The target was the YqaJ viral recombinase domain-containing protein from Mytilus.

Target sequence: MKPKPFTSKATSYGRNNELKARNLYVQSAGHHVHNCGFVINPRYPFNGATPDAKICDNGVTGIMEIKCPFSQRENLITDAMQGADFCSELFENGPRLKSNHDYFIQVQGQLLVTGSQFCDFVVYTKKDIHIERIYPDKAVMQDILDKLADFYFDHVHF

Starting minibinder sequence: MRTVEIRFADGRTLPPIDLDNPSLEELQIAFMAINYGRVVPDRGRVDLDPAPERAFRRFLERVLAR

Folding the sequences together gives this model.
Amino acid sequence: MKPKPFTSKATSYGRNNELKARNLYVQSAGHHVHNCGFVINPRYPFNGATPDAKICDNGVTGIMEIKCPFSQRENLITDAMQGADFCSELFENGPRLKSNHDYFIQVQGQLLVTGSQFCDFVVYTKKDIHIERIYPDKAVMQDILDKLADFYFDHVHF
Amino acid sequence: MRTVEIRFADGRTLPPIDLDNPSLEELQIAFMAINYGRVVPDRGRVDLDPAPERAFRRFLERVLAR
């Protein structure tokens, strides 16, 4: 059995703080949060990572995705947004995940594979927490479906 | 026009889904059928064997209960 590689500081930080972010979310939102039990078929390359948790909000099923950015761990989210590479940008009602960011695509894929109605996207730093409820984006989901269909139907028929 | 037919183990099918203009629910159903099922590209069909069918039906119930 091969020894495991050492955990990086960024990986350890994210892992150690996910529970803290989850607990703050539960305190503020009051929703039932469960460990994710969704079955995801790894046969298809596009169906990606399992969401961090399953949420029940007044009988409506959602998912939760937590990001604990190591590079911004000591910053308010409004300060972190000044970095060009940060996932969210300032919008009229506060931070909003950029729709062209890989995280937005990840969230839409997770909504597809779970059949969920929303994702609470949580960004946690030691100084701040932000929760954005993200709903299915039909155009992005259509693009994801098109790529999957092109892989299995068009490539075979071509 | 690209359509997919989802076929259960007993031979029953869902209404065909137009992959170029699906509803949101149809997007989710088609995506997960392709993930759980066996794609039959020459027929524009996804076949669900008995074991994957059970998981797919639970997914369907969740999507259709909205």

Nothing was measured in a laboratory: every structure and outcome here is a computed prediction.

The first variant combined Leu24Phe and Asp42Gly. Leu24, in the binder's first helix, rested against the target's Pro136, while the loop residue Asp42 had no lasting contact. The variant scored below the starting design, which remained the current lead. It could not be placed reliably on the target, so the cause was uncertain: the larger ring may have fitted poorly, or glycine may have loosened the loop.

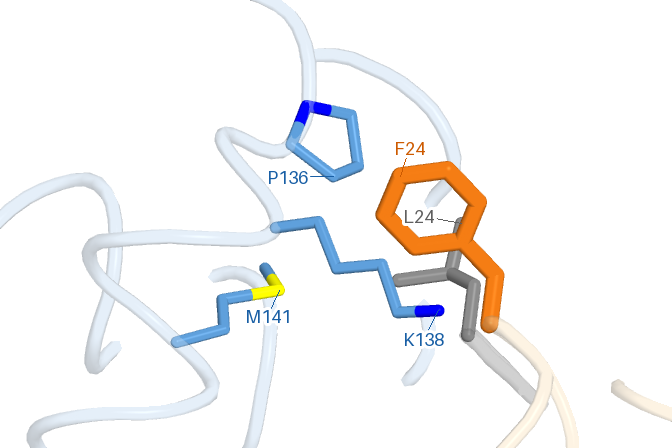
Leu24Phe near the target's Pro136, Lys138 and Met141, with the old side chain gray, the new one orange and target residues blue. Throughout, dashed lines are the polar contacts of just the one model drawn; only those that persist from model to model count as bonds in the text.

Leu27Phe came with Val46Gly. Leu27, in the first helix, lay among the target's Lys138, Met141, Gln142 and Leu145; Val46, in the third strand, only grazed target Phe153. This variant ranked far lower and had no dependable binding geometry. A rigid ring might have crowded the leucine's site, and glycine, a poor strand former, might have weakened the fold.

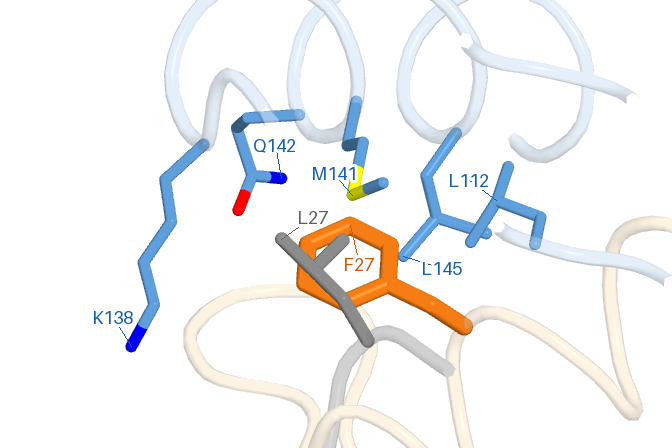
Leu27Phe among the target's Lys138, Met141, Gln142 and Leu145.

Phe59His and Arg62Gln altered the binder's second helix. Phe59 had covered the target's Val113, Thr114 and Gly115, while Arg62 touched target Phe38 and hydrogen-bonded to the Thr114 backbone. The modelled interface improved, and both replacements were carried forward. His59 now met Phe38 and Thr114 and took over the backbone bond, while Gln62 touched target Thr61 and bonded to the Gly115 backbone. Elsewhere, binder Asn35 and Val63 gained packing, and binder Tyr36 lost a hydrogen bond. Compact polar side chains may have suited this stretch of accessible backbone, although neither replacement could be credited alone.

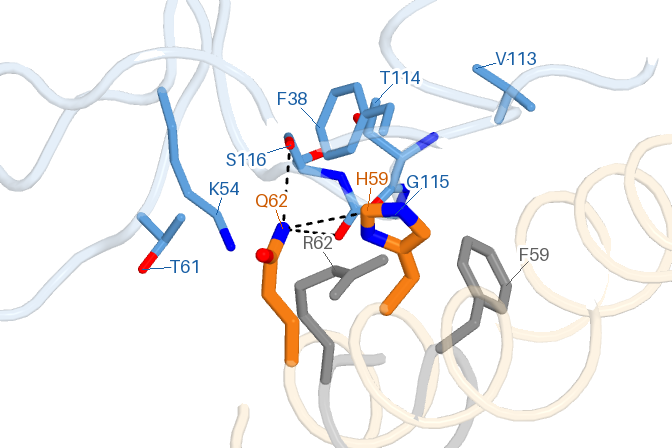
Phe59His and Arg62Gln beside the target's Phe38, Thr61, Thr114 and Gly115.

The next variant paired Ile34Leu with Gln62Glu. Ile34, in the first helix, contacted the target's Leu148, Tyr152 and Phe153, and Gln62 engaged target Thr61 and Gly115. The result was about level with the current lead, so neither replacement was kept. Leu34 retained Leu148 and Phe153, Glu62 formed a salt bridge with target Lys54, and binder His59 lost its hold on Thr114. Gains and losses may have balanced.

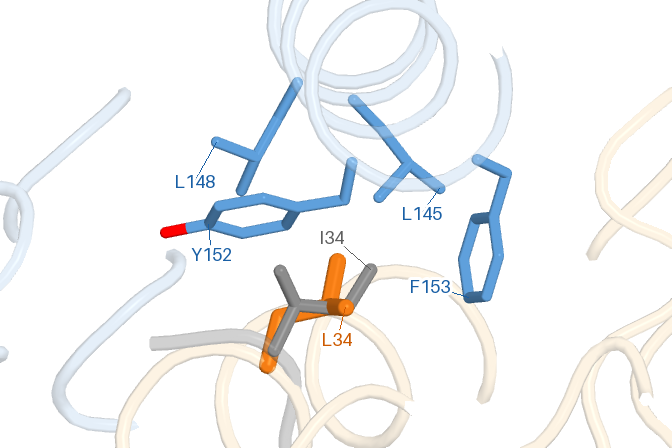
Ile34Leu beside the target's Leu148, Tyr152 and Phe153.

Arg2Gln and Leu19Asn changed two binder loop positions. Arg2 formed salt bridges with the target's Asp146 and Asp150, and the Leu19 backbone hydrogen-bonded to target Gln142. The variant ranked lower. Neither new residue held a stable contact, although binder Ile34 and Asn35 gained hydrogen bonds. Removing a positive charge opposite two carboxylates was a plausible cost, but it could not be separated from the loss of the leucine.

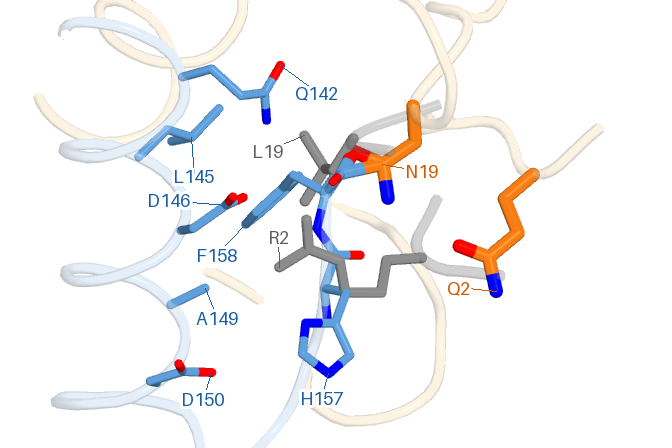
Leu19Asn and Arg2Gln with the target's Gln142, Leu145, Asp146 and Asp150.

Ser23Lys was tried with Ile34Val. Ser23, just before the first helix, brushed the target's Lys138, while Ile34 occupied the hydrophobic target patch around Tyr152. The modelled interface deteriorated sharply. Lys23 found no steady partner. Val34 kept target Phe153 but left Leu148 and Tyr152, instead touching target Tyr44 and bonding through its backbone to target Asn41. Repulsion between the two lysines, or the shorter reach of valine, could have been responsible.

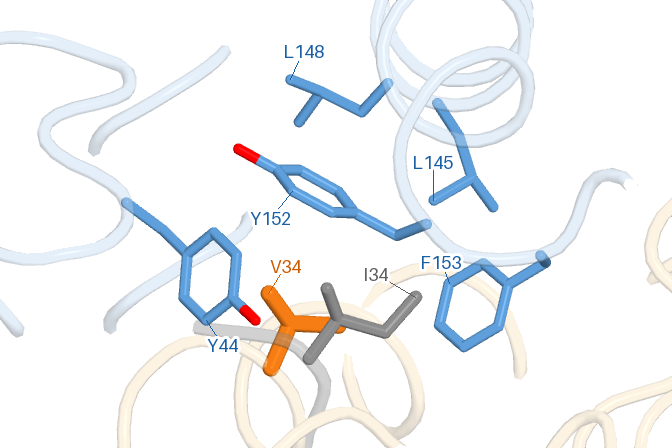
Ile34Val among the target's Tyr44, Leu148, Tyr152 and Phe153.

Leu27Ile and Ala30Gly both fell in the first helix, where Leu27 lay along the target helix from Lys138 to Leu145 and Ala30 just reached Leu145. The pair scored below the current lead. Both new residues kept the same neighbors, yet binder Leu19 and Gln28 lost their hydrogen bonds to target Gln142 and Leu111, respectively. Glycine and the β-branched isoleucine favor helices less than the residues they replaced, so the helix may have sat less securely.

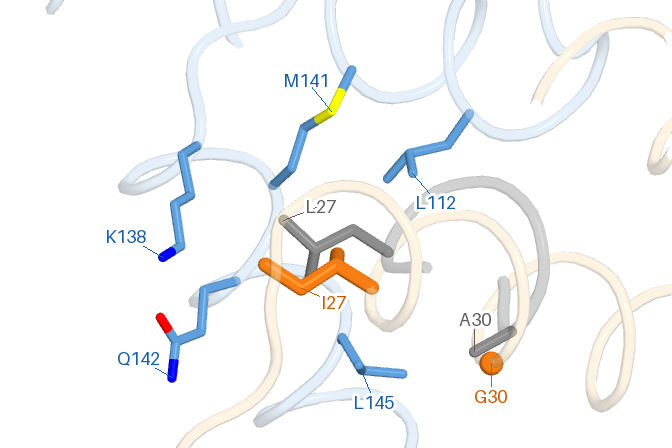
Leu27Ile and Ala30Gly facing the target's Lys138, Met141, Gln142 and Leu145.

Another variant carried Arg43Tyr and His59Asp. The binder's Arg43, in a loop, had no regular partner, whereas His59 touched the target's Phe38 and bonded to Thr114. The ranking was essentially unchanged, and the current lead stayed. Tyr43 made no steady contact, Asp59 only skimmed Phe38, and binder Asn35 gained a hydrogen bond to the backbone of target Asn41. The histidine's particular contacts therefore seemed dispensable.

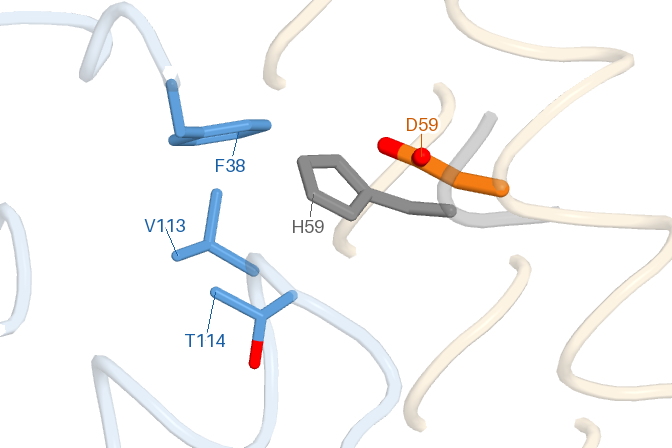
His59Asp near the target's Phe38, Val113 and Thr114.

Arg2Lys and Pro41Arg replaced the arginine that paired with target Asp146 and Asp150 and a loop proline that rested on target Phe153 and Val156. The modelled interface deteriorated. Lys2 kept the charge but not the salt bridges, and Arg41 made only glancing contact with target His155 and Val156. As with glutamine, the missing guanidinium group may have mattered at position 2, though the loop replacement could also have contributed.

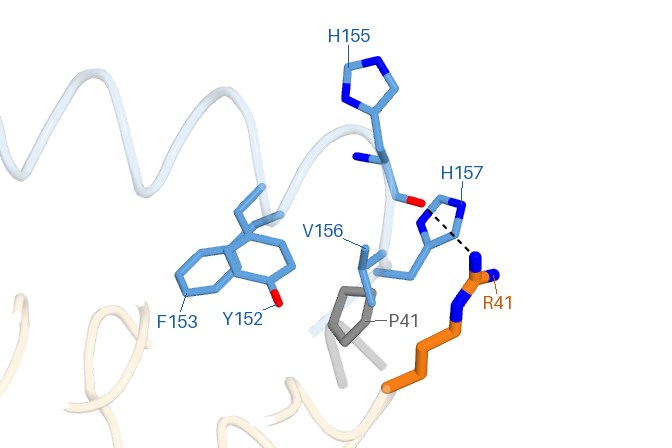
Pro41Arg beside the target's Phe153, His155 and Val156.

Ala30Tyr was combined with Pro41Ser. The helical alanine had scarcely reached the target's Leu145, and the proline lay against target Phe153 and Val156. This variant scored above the current lead and took its place. Tyr30 packed against Leu145, while Ser41 merely brushed target His157. Binder Phe31 gained contact with target Phe46, and binder Ile34 with target Asn41 and Tyr44, although binder Leu27 lost some packing. The larger side chain may have filled space over Leu145, but the serine could also have let the binder resettle.

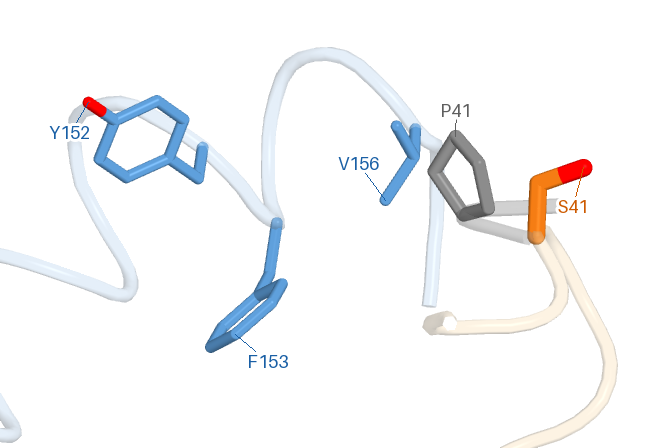
Pro41Ser near the target's Tyr152, Phe153 and Val156.

Arg12Lys and Val39Ser followed. The binder's Arg12 sat in a loop without steady contact; its Val39, in the second strand, touched the target's Tyr44 and Phe153 and made a backbone hydrogen bond to Tyr44. The variant ranked much lower. Neither new residue engaged the target. Also lost were the bond from binder Gly37 to target Asn41 and the salt bridge from binder Asp49 to target Arg43. The likelier cause was the small, polar serine, ill suited to holding a strand against aromatic rings.

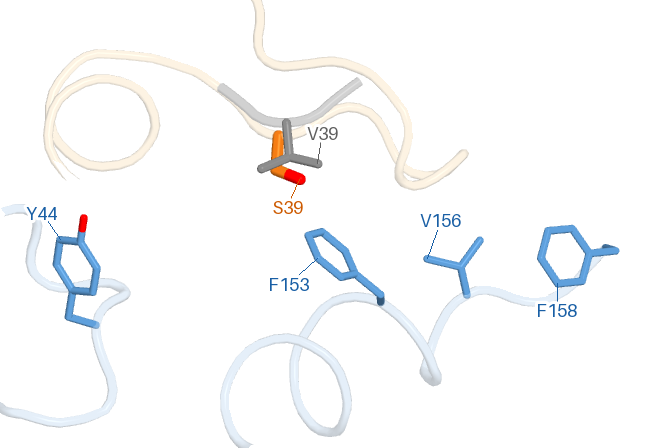
Val39Ser beside the target's Tyr44 and Phe153.

Pro22Thr was paired with Val39Ile. Pro22, in the loop before the first helix, bonded through its backbone to target Lys138, and Val39 lay against target Tyr44 and Phe153. The pair scored far below the current lead, with no trustworthy placement to explain why. Threonine may have relaxed a loop that proline held in shape, or isoleucine's extra carbon may have overfilled the valine's site.

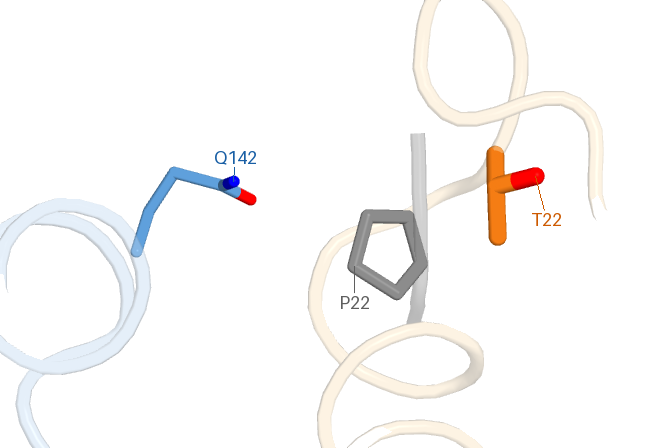
Pro22Thr near the target's Gln142, with the variant superimposed on the earlier design's pose.

Pro22Gln changed the same loop residue, this time alongside Tyr36Phe at the end of the first helix, where tyrosine touched the target's Phe38. The modelled interface deteriorated greatly, and the binder's position became uncertain. A second setback on removing Pro22 suggested that its rigidity mattered, although a role for the tyrosine hydroxyl could not be excluded.

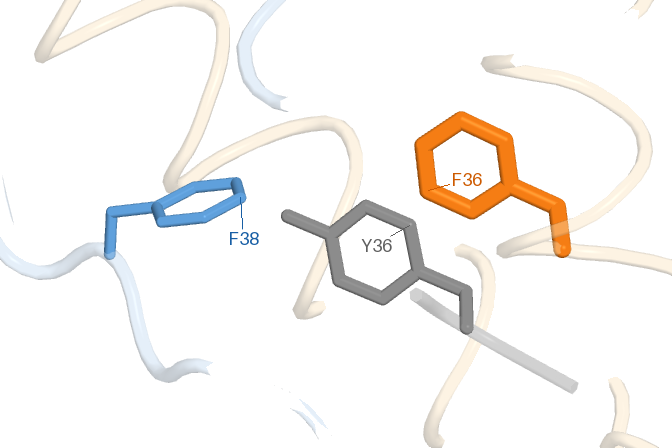
Tyr36Phe beside the target's Phe38, with the variant overlaid on the earlier design's pose.

Ser41Pro and Asp42Glu affected neighboring binder loop residues, of which Ser41 lightly touched target His157 and Asp42 had no stable partner. The variant ranked higher and became the current lead. Neither the restored proline nor Glu42 contacted the target consistently, although binder Leu27 regained its packing against target Lys138. The local contacts did not explain the gain; an effect on loop shape was one possibility.

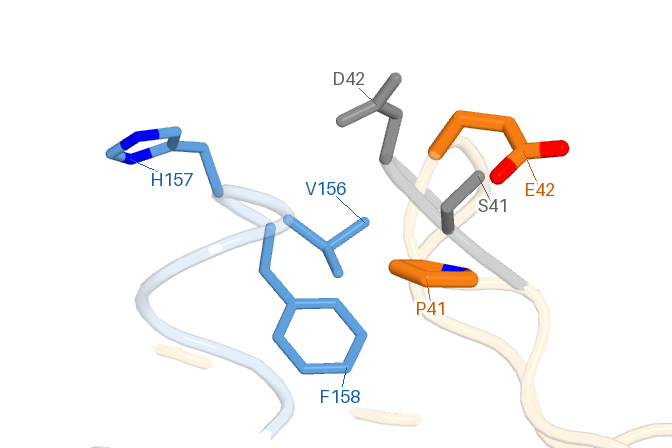
Ser41Pro and Asp42Glu near the target's Val156, His157 and Phe158.

Gln28Ala and Met32Leu lay a turn apart in the first helix. Gln28 hydrogen-bonded to the target backbone at Leu111 and Ser116 and touched Leu112 and Gly115, while Met32 stretched across target Val113, Thr114 and Gly115. This variant scored far below the current lead, and no convincing complex emerged. Alanine could not supply glutamine's side-chain bonds, and branched leucine may have followed the surface less well than flexible methionine.

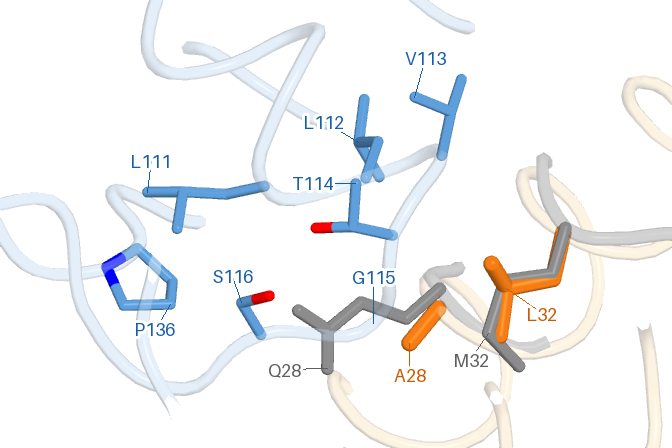
Gln28Ala and Met32Leu along target residues Leu111 to Ser116, with the variant placed on the earlier design's pose.

Gln28Tyr replaced the same backbone-binding glutamine, together with Phe31Asp. Phe31, also in the first helix, sat in a hydrophobic pocket formed by the target's Leu112, Val113, Ile144, Leu145 and Leu148. The variant ranked far lower and adopted a different pose. Tyr28 bonded to the backbone of target Gln106 and touched Gly109 and Val113, while Asp31 bonded to the backbone of target Ala49. The cost of burying a carboxylate probably disfavored the original arrangement, perhaps compounded by tyrosine's bulk.

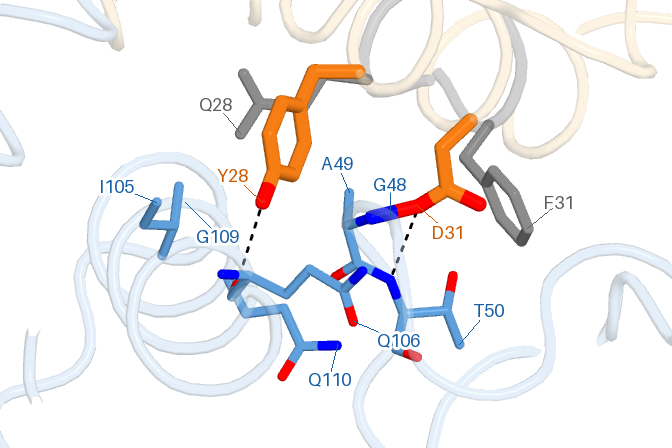
Gln28Tyr and Phe31Asp near the target's Ala49, Gln106 and Gly109, with the old binder laid onto the new pose.

Leu27Phe appeared again, now with Gly37Ser. Leu27 touched the target's Lys138 and Leu145, and Gly37, in the second strand, made backbone hydrogen bonds to target Asn41 and Arg43. The modelled interface deteriorated severely, leaving no reliable contacts to inspect. Both variants bearing Phe27 had now fared badly, consistent with limited room there, though serine might also have disturbed a backbone geometry that suited glycine.

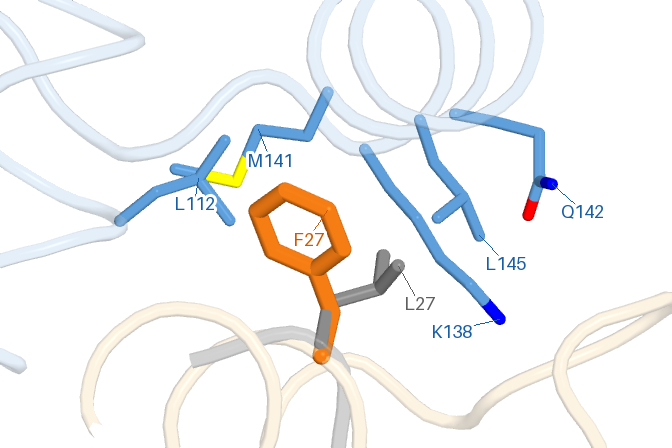
Leu27Phe among the target's Lys138, Met141, Gln142 and Leu145, with the variant superimposed on the earlier design's pose.

Phe31Leu was combined with Arg38Ala. Phe31 filled the target's hydrophobic pocket, and the binder's Arg38, in the second strand, lay against target Arg43. The variant scored far below the current lead and could not be positioned with confidence. Leucine, though nonpolar, may have been too small for the pocket, but the loss of the arginine offered another explanation.

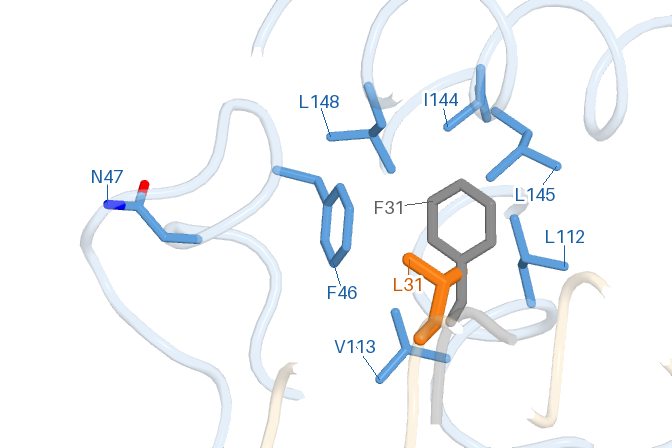
Phe31Leu among the target's Leu112, Val113, Ile144, Leu145 and Leu148.

The best design overall was the lead reached with Ser41Pro and Asp42Glu. With Pro41 restored, it differed from the start by Ala30Tyr, Asp42Glu, Phe59His and Arg62Gln. It ranked far higher than the starting design, and its interface was predicted with confidence.

Final sequence: MRTVEIRFADGRTLPPIDLDNPSLEELQIYFMAINYGRVVPERGRVDLDPAPERAFRRHLEQVLAR

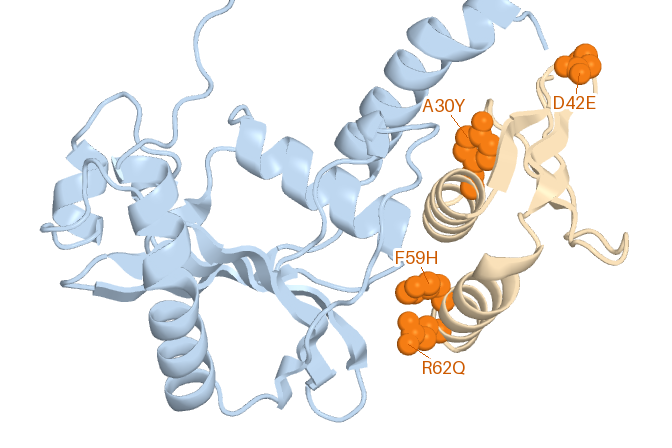
The whole final complex, with the target pale blue, the binder pale orange and side chains that differ from the start as orange spheres.

For this target, the predictions favored a binder helix presenting Phe31 to the pocket around target Leu112 and Leu148, with Leu27 and Tyr30 covering target Leu145. Beside them, Gln28 supplied an amide for the target backbone and Met32 a flexible nonpolar chain. Binder residues Ile34, Asn35, Gly37 and Val39 hydrogen-bonded along the target loop from Val39 to Tyr44, with the isoleucine and valine packing against Tyr44 and binder Asp49 pairing with target Arg43. At the margins, the predictions favored keeping the binder's Pro22, Leu19 and Arg2, although the arginine's salt bridges were absent from the final interface. Positions 59 and 62 accepted several polar side chains.

Because replacements came in pairs, each single-residue preference remained an inference. With that limit, the predictions argued against a charged or smaller residue at binder position 31, an aromatic ring at 27, glycine at 30, and the loss of Gln28 or Pro22. They also favored a close fit over general chemical similarity: even the variants with valine at 34 or isoleucine at 39 ranked far lower.